# Single edits to a nanobody against an ATP-cone domain-containing protein

Target, an ATP-cone domain-containing protein: MPKTVIKKDGRKEPFIKEKIVVSAVKSGASVEVARDIAEKIEEHPKDEIKTLWIRKQVSDELKLHNPDWLKRWYSYDKNVKRLHKYGY

Starting nanobody, numbered sequentially along the chain: QVQLVESGGGLVQTGGSLRLSCAASGRTDKLREMGWFRQAPGKEREFVSSITWLSGATFYANSVKGRFTISRDNAKNTVYLQMNSLKAEDTAVYYCAAAKWYSSGYDEEEEYQYWGQGTQVTVSS

A model of the two together, with the target as the first chain:
């Protein structure tokens, strides 16, 4: 079960599944879909997981449900997450 | 619950071909990827190939690129591994595996939640 996320530059931060939920909802997903995505990721057996792996799971699940959610997720990921310091 | 059943293993000469099959049954709607691992005697189990349900994208270990081809039949929830130009180093137990997560280039066993019992492939001179 993840406890730590390893960022692209090697920094570590706590795993907080609510960051995944917020990121998905902001991209257009319903709360139910966003929660399902986050819970699946939380089931990973490792204590440490990489942010790039998390981002892959989120982006591909969003694409599966609605390609427009993926498009908004990429836009949001580049611009808003960095400015507001939430999500992964 | 997902159950995986491999078939197609056996004895083959160097340079020969073999086709493995893996049929998935049960709650297959949650699957996102299926693939193959292999384990030679005295070695760790290693990734061979995978295919993703979403786009049909395929991934291969460097040691098998150009020789092995993974494919799927979605109607049957079955994946195939076509193995050509077989070498002695390909001798192993081949395991089918299935995942509820998407591949991200980490082809580790932790990414796969469901496993078959394995089928023996033996390549002789």
């Amino acid at each position: 079960m993840p406890k730590t996320v390893i960022k692209k530059d090697g920094r570590k931060e706590p795993f907080i599944k609510e960051k995944i939920v917020v990121s998905a909802v902001k991209s257009g997903a319903s709360v139910e879909v966003a929660r399902d995505i986050a819970e699946k990721i939380e089931e990973h057996p490792k204590d440490e997981i990489k942010t790039l792996w998390i981002r892959k799971q989120v982006s591909d699940e969003l694409k599966l449900h609605n390609p427009d959610w993926l498009k908004r997720w990429y836009s949001y990921d580049k611009n808003v997450k960095r400015l507001h310091k939430y999500g992964y | 619950q997902v159950q995986l059943v491999e078939s197609g293993g056996g004895l083959v000469q160097t340079g020969g071909s073999l086709r493995l099959s893996c049929a998935a049954s049960g709650r297959t709607d949650k699957l996102r990827e299926m693939g193959w691992f292999r384990q030679a005697p005295g070695k760790e189990r290693e990734f061979v190939s995978s295919i993703t349900w979403l786009s049909g994208a395929t991934f291969y270990a460097n040691s098998v690129k150009g020789r092995f081809t993974i494919s799927r039949d979605n109607a049957k929830n079955t994946v195939y591994l076509q193995m050509n130009s077989l070498k002695a180093e390909d001798t192993a137990v081949y395991y089918c595996a299935a995942a509820k997560w998407y591949s991200s280039g980490y082809d580790e066993e932790e990414e796969y939640q469901y496993w078959g019992q394995g089928t023996q492939v033996t390549v002789s001179s």

All complexes here are modeled, so structures and binding outcomes alike are predictions rather than measurements.

## Round 1: D29F

Entry note: the D29F variant is predicted to bind less tightly than the template, the best design so far and for now the starting nanobody. Asp29, in CDR1, has no steady contact with the target, yet with phenylalanine there the binder cannot be placed reliably. No lost contact explains this.

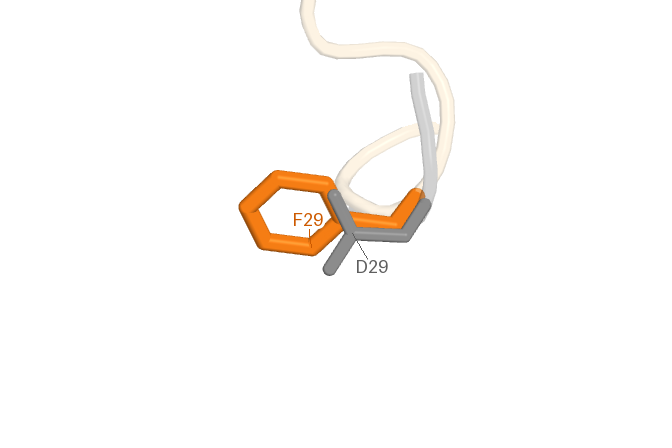
D29F, with the old side chain gray and the new one orange; target residues, blue in the close-ups, are too distant to be drawn here. In every panel, a dashed line is a polar contact in that particular model; some don't hold up in repeat predictions, and the text doesn't count them.

## Round 2: R32K

After R32K, the binder is expected to hold the target more loosely than the template does. Arg32, in CDR1, forms a salt bridge with target Glu61 while lying near the like charge of target Lys40. Lysine keeps the charge, but the binding mode becomes uncertain, suggesting that arginine's reach or broad guanidinium group matters.

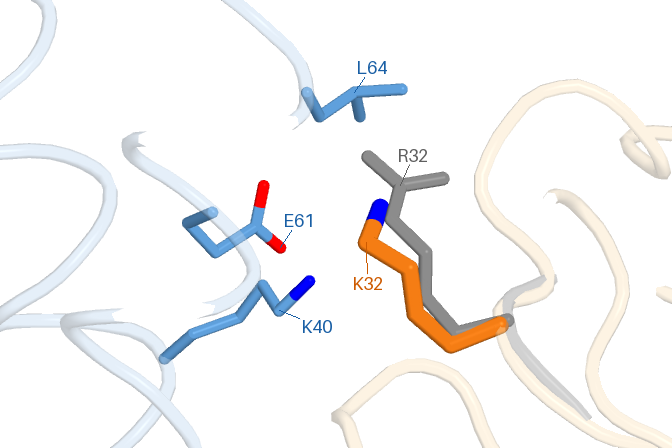
R32K laid onto the template's pose, with target Lys40, Glu61 and Leu64.

## Round 3: S104Q

Scored S104Q. Predicted verdict: loss. Ser104, in CDR3, rests against Lys56 on a target helix. The glutamine variant has no dependable placement, perhaps because the longer side chain crowds a spot that suits a small one.

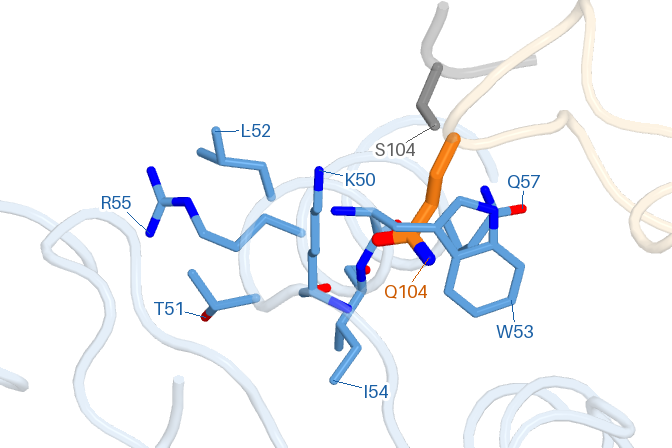
S104Q overlaid on the template's pose, with target Lys50 through Arg55 and Gln57.

## Round 4: Y102D

Flag on Y102D: predicted affinity loss. Tyr102, in CDR3, lies across the target's helical Lys56, Gln57, Asp60 and Glu61, and its backbone hydrogen-bonds to Gln57. Aspartate removes the broad ring and brings a negative charge toward two acidic residues. Either could explain why the modeled complex becomes uncertain.

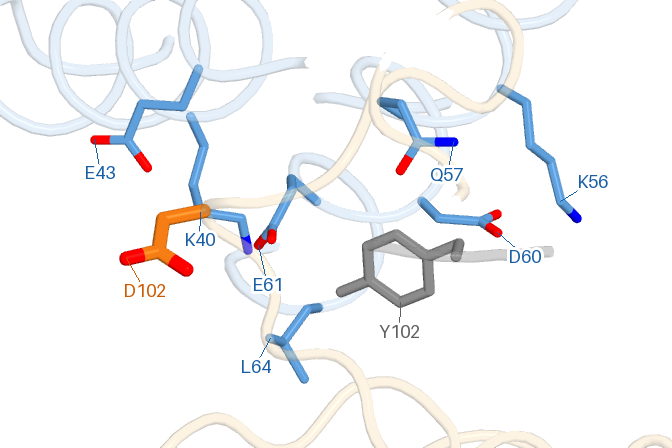
Y102D laid onto the template's pose, with target residues including Lys56, Gln57, Asp60 and Glu61.

## Round 5: S103D

If S103D is engineered into this binder, the target is predicted to find it a looser partner. Ser103, in CDR3, only grazes target Lys56. An aspartate could in principle pair with that lysine, but no clear binding mode emerges, and so slight an original contact does not explain the loss.

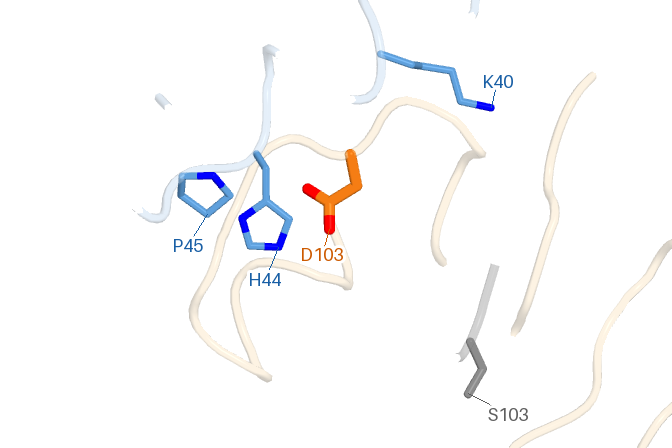
S103D overlaid on the template's pose, with target Lys40, His44 and Pro45.

## Round 6: R32I

Entry note: the R32I variant is computed to bind less tightly than the template. Isoleucine removes the repulsion between binder Arg32 and target Lys40, but also the salt bridge to target Glu61. The binder's position is left unresolved, which suggests that the bridge is worth more than the repulsion costs.

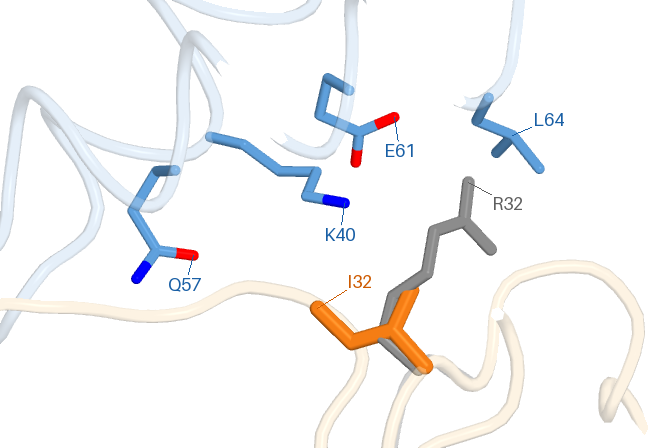
R32I laid onto the template's pose, with target Lys40, Gln57, Glu61 and Leu64.

## Round 7: K100Y

After K100Y, the binder's predicted hold on the target is looser than the template's. Lys100, in CDR3, makes a salt bridge with target Glu43 and a backbone hydrogen bond to target Lys40. Tyrosine could keep the backbone bond but cannot pair charges, a likely reason that the variant finds no convincing fit.

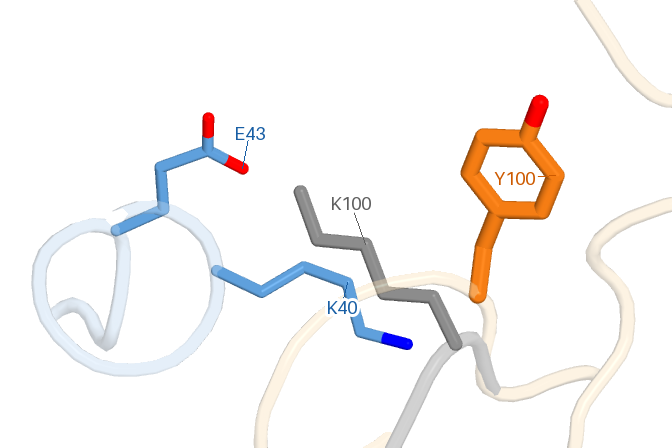
K100Y overlaid on the template's pose, with target Lys40 and Glu43.

## Round 8: R32Y

Scored R32Y. Predicted verdict: loss. Tyrosine can donate a hydrogen bond, but its rigid, neutral ring is a poor substitute in the salt bridge to target Glu61, and the placement is again unreliable. Together with lysine and isoleucine, this points to a need for both the charge and the shape of binder Arg32.

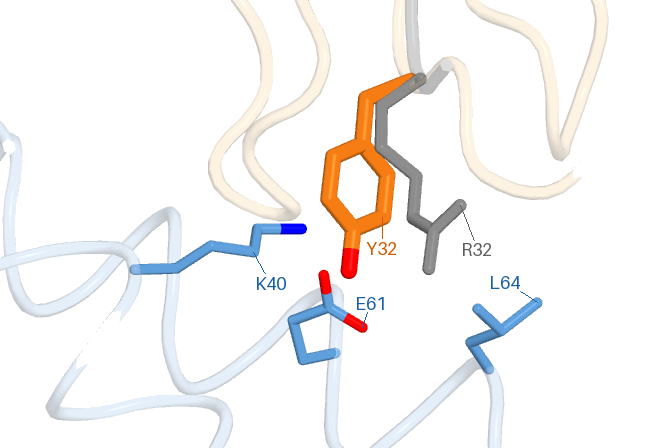
R32Y laid onto the template's pose, with target Lys40, Glu61 and Leu64.

## Round 9: L54R

Flag on L54R: predicted affinity about unchanged. Leu54, in CDR2, sits against the target's helical Asp60 and Leu64. Arginine keeps the Leu64 contact but loses the one with Asp60, forming no salt bridge despite the opposite charges. That may be why the added charge earns nothing. The template keeps leucine.

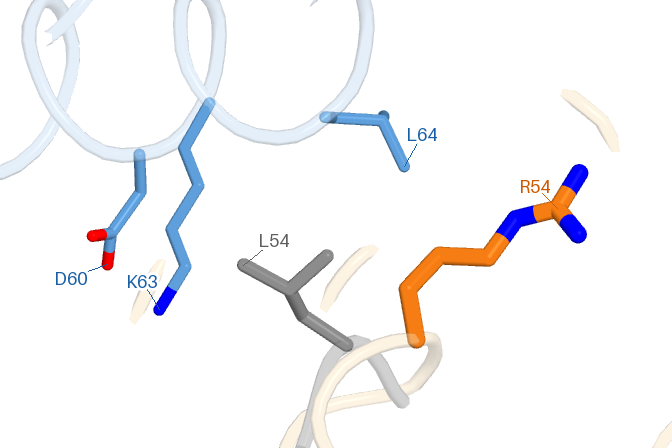
L54R with target Asp60, Lys63 and Leu64.

## Round 10: L54D

If L54D is engineered into this binder, the target is expected to find it a looser partner. Aspartate offers little nonpolar surface to target Leu64 and puts a like charge near target Asp60. Both plausibly contribute, though the model is too uncertain to show new contacts.

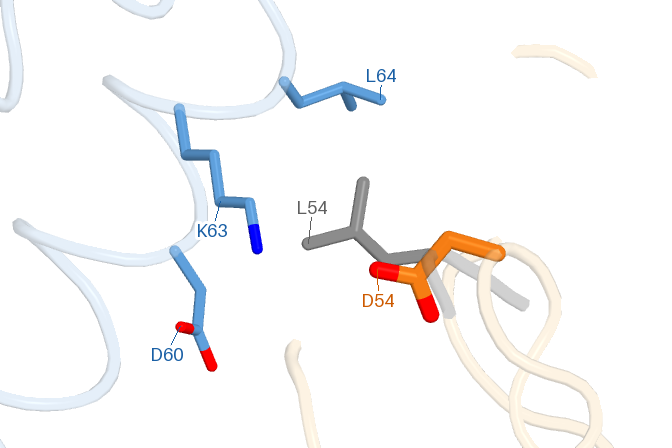
L54D with target Asp60, Lys63 and Leu64.

## Round 11: W101Y

Entry note: the W101Y variant is predicted to bind far more tightly than the template. Trp101, in CDR3, hydrogen-bonds to the backbone of target Lys40 and lies against target Glu43, His44, Pro45 and Trp53. Tyrosine keeps that bond and adds one to the backbone of His44, in a target loop. Its ring still meets His44 and Trp53 but trades Glu43 and Pro45 for Lys40 and Gln57. The smaller ring may seat better between the helices, where its polar groups can reach the target's backbone.

The effect spreads. Binder Lys30 now rests against target Lys40 and makes a backbone hydrogen bond to it, while binder Ser104 loses touch with target Lys56, and binder Glu110 with target Lys46. W101Y is carried forward into the template.

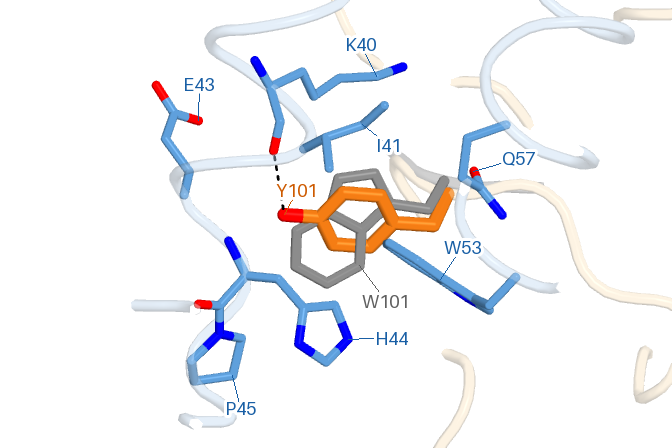
W101Y with target Lys40, Ile41, Glu43, His44, Pro45, Trp53 and Gln57.

## Round 12: Y101P

After Y101P, the binder is predicted to hold the target far more loosely than the new template does. Proline has neither the aromatic ring that meets target His44 and Trp53 nor a donor for hydrogen bonds to the target's backbone. It also constrains CDR3. These changes probably combine to leave the complex ill defined.

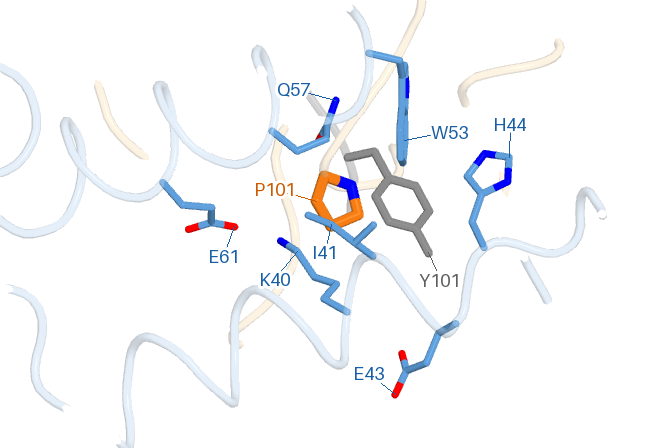
Y101P overlaid on the template's pose, with target residues including Lys40, His44, Trp53 and Gln57.

## Round 13: Y101R

Scored Y101R. Predicted verdict: large loss. Arginine can donate hydrogen bonds, but it replaces the ring of binder Tyr101 with a flexible, charged chain beside target Lys40, and no trustworthy arrangement results. The site appears to prefer a neutral aromatic, with tyrosine fitting better than tryptophan.

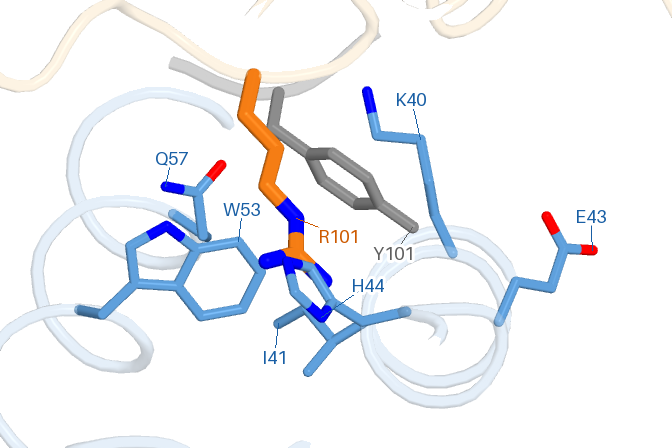
Y101R laid onto the template's pose, with target residues including Lys40, His44, Trp53 and Gln57.

## Round 14: L54K

Flag on L54K: large predicted affinity loss. In this template, binder Leu54 touches target Lys63 as well as Asp60 and Leu64. With lysine, the binder cannot be positioned reliably. Repulsion from Lys63 is conceivable, but the equally positive arginine is tolerated on the earlier template. The contacts do not settle whether the side chain or the changed template makes the difference.

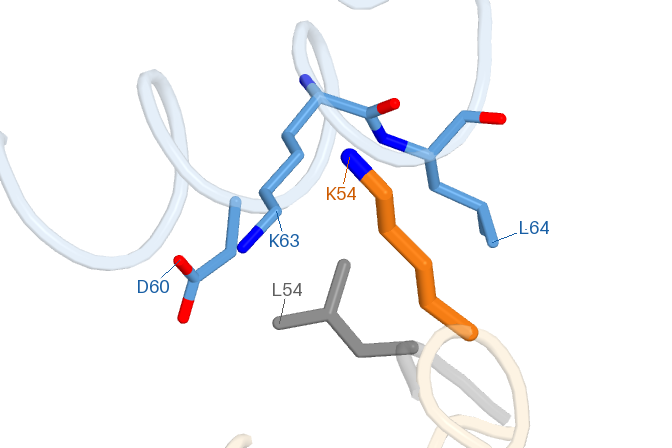
L54K overlaid on the template's pose, with target Asp60, Lys63 and Leu64.

## Round 15: K30R

If K30R is engineered into this binder, the target is predicted to find it a tighter partner. Lys30, in CDR1, leans on target Lys40 and makes a backbone hydrogen bond to it. Arginine keeps both contacts and adds salt bridges with Asp36, Glu39 and Glu43, an acidic strip along the same target helix. Its guanidinium group can bond in several directions, which likely lets it engage carboxylates that lysine misses.

Binder Asp29 also comes near the like charge of target Asp36, a possible cost that does not cancel the gain. K30R joins W101Y in the template.

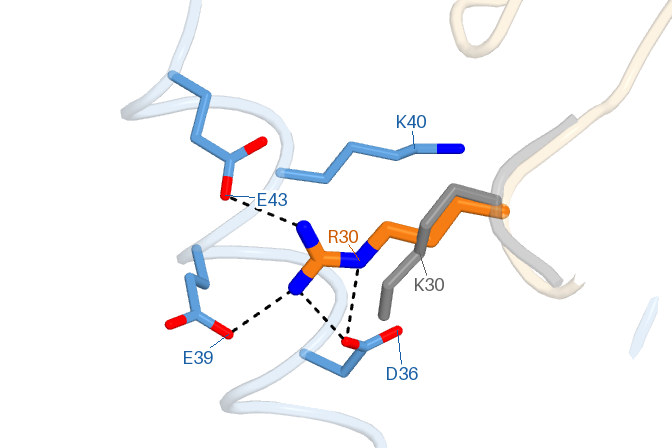
K30R with target Asp36, Glu39, Lys40 and Glu43.

## Round 16: Y102I

Entry note: the Y102I variant is computed to bind far less tightly than the template. Binder Tyr102 by now also hydrogen-bonds to target Glu61. Isoleucine keeps the backbone bond to target Gln57 and still touches Asp60 and Glu61, but loses the Glu61 hydrogen bond and the packing against Lys56 and Gln57. A short, nonpolar branch seems unable to cover this polar helix face as a ring and hydroxyl do.

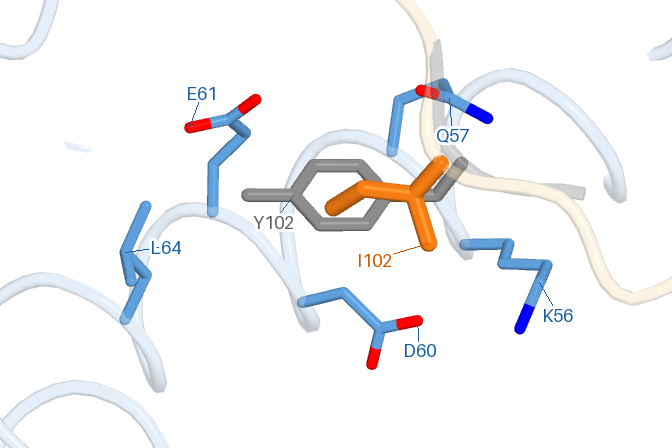
Y102I with target Lys56, Gln57, Asp60, Glu61 and Leu64.

## Round 17: Y102L

After Y102L, the binder's expected hold on the target is far looser than the template's. Leucine branches differently from isoleucine, but it too lacks a ring to span target Lys56 to Glu61 and a hydroxyl to bond with Glu61. Here the binding mode itself is uncertain. Hydrophobic bulk alone appears insufficient at this position.

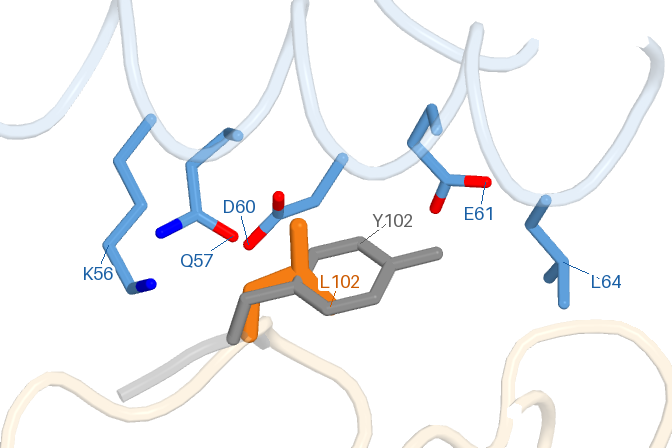
Y102L laid onto the template's pose, with target Lys56, Gln57, Asp60, Glu61 and Leu64.

## Round 18: R32K

Scored R32K, this time alongside W101Y and K30R. Predicted verdict: large loss. Binder Arg32 now lies against target Leu64 as well as bridging to Glu61. Lysine again yields no reliable complex, so the gains elsewhere do not seem to relieve the need for arginine's shape.

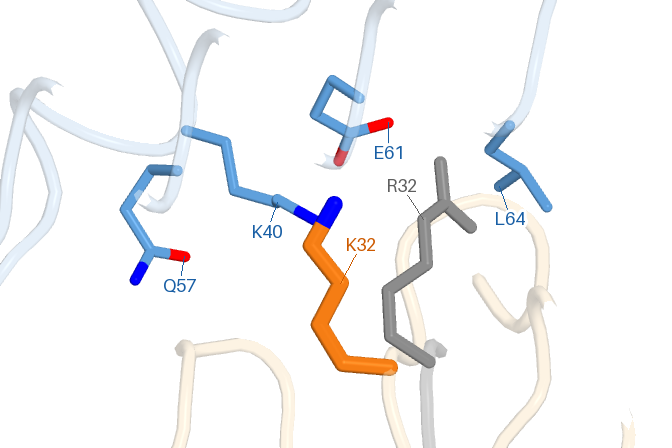
R32K overlaid on the template's pose, with target Lys40, Gln57, Glu61 and Leu64.

## The resulting design

The best design carries W101Y and K30R. Its interface is modeled with confidence, and it is predicted to bind far more tightly than the starting nanobody.

Final sequence: QVQLVESGGGLVQTGGSLRLSCAASGRTDRLREMGWFRQAPGKEREFVSSITWLSGATFYANSVKGRFTISRDNAKNTVYLQMNSLKAEDTAVYYCAAAKYYSSGYDEEEEYQYWGQGTQVTVSS

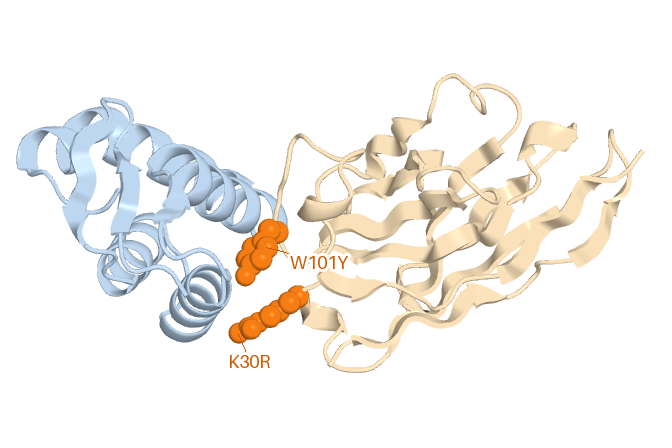
The whole final complex, with the target pale blue, the binder pale orange and the side chains that differ from the start as orange spheres.

## What this target wants from a binder

The predictions favor two neighboring tyrosines in CDR3. Binder Tyr101 fits among target Lys40, His44, Trp53 and Gln57 and hydrogen-bonds to the target's backbone. Binder Tyr102 covers the helix face from target Lys56 to Glu61 and hydrogen-bonds to Gln57 and Glu61.

Around them, the predictions favor positive side chains matched to the target's acids: Arg30 for Asp36, Glu39 and Glu43, Arg32 for Glu61, and Lys100 for Glu43. Arginine outperforms lysine at both CDR1 positions. In CDR2, Leu54 supplies nonpolar contact with target Leu64, and arginine only matches it on the starting design.

The models disfavor replacing Arg32, losing the charge at binder position 100, non-aromatic residues at 101 or 102, and aspartate or lysine at 54. They also favor keeping the serines at 103 and 104 and avoiding phenylalanine at 29, though each of these rests on a single variant.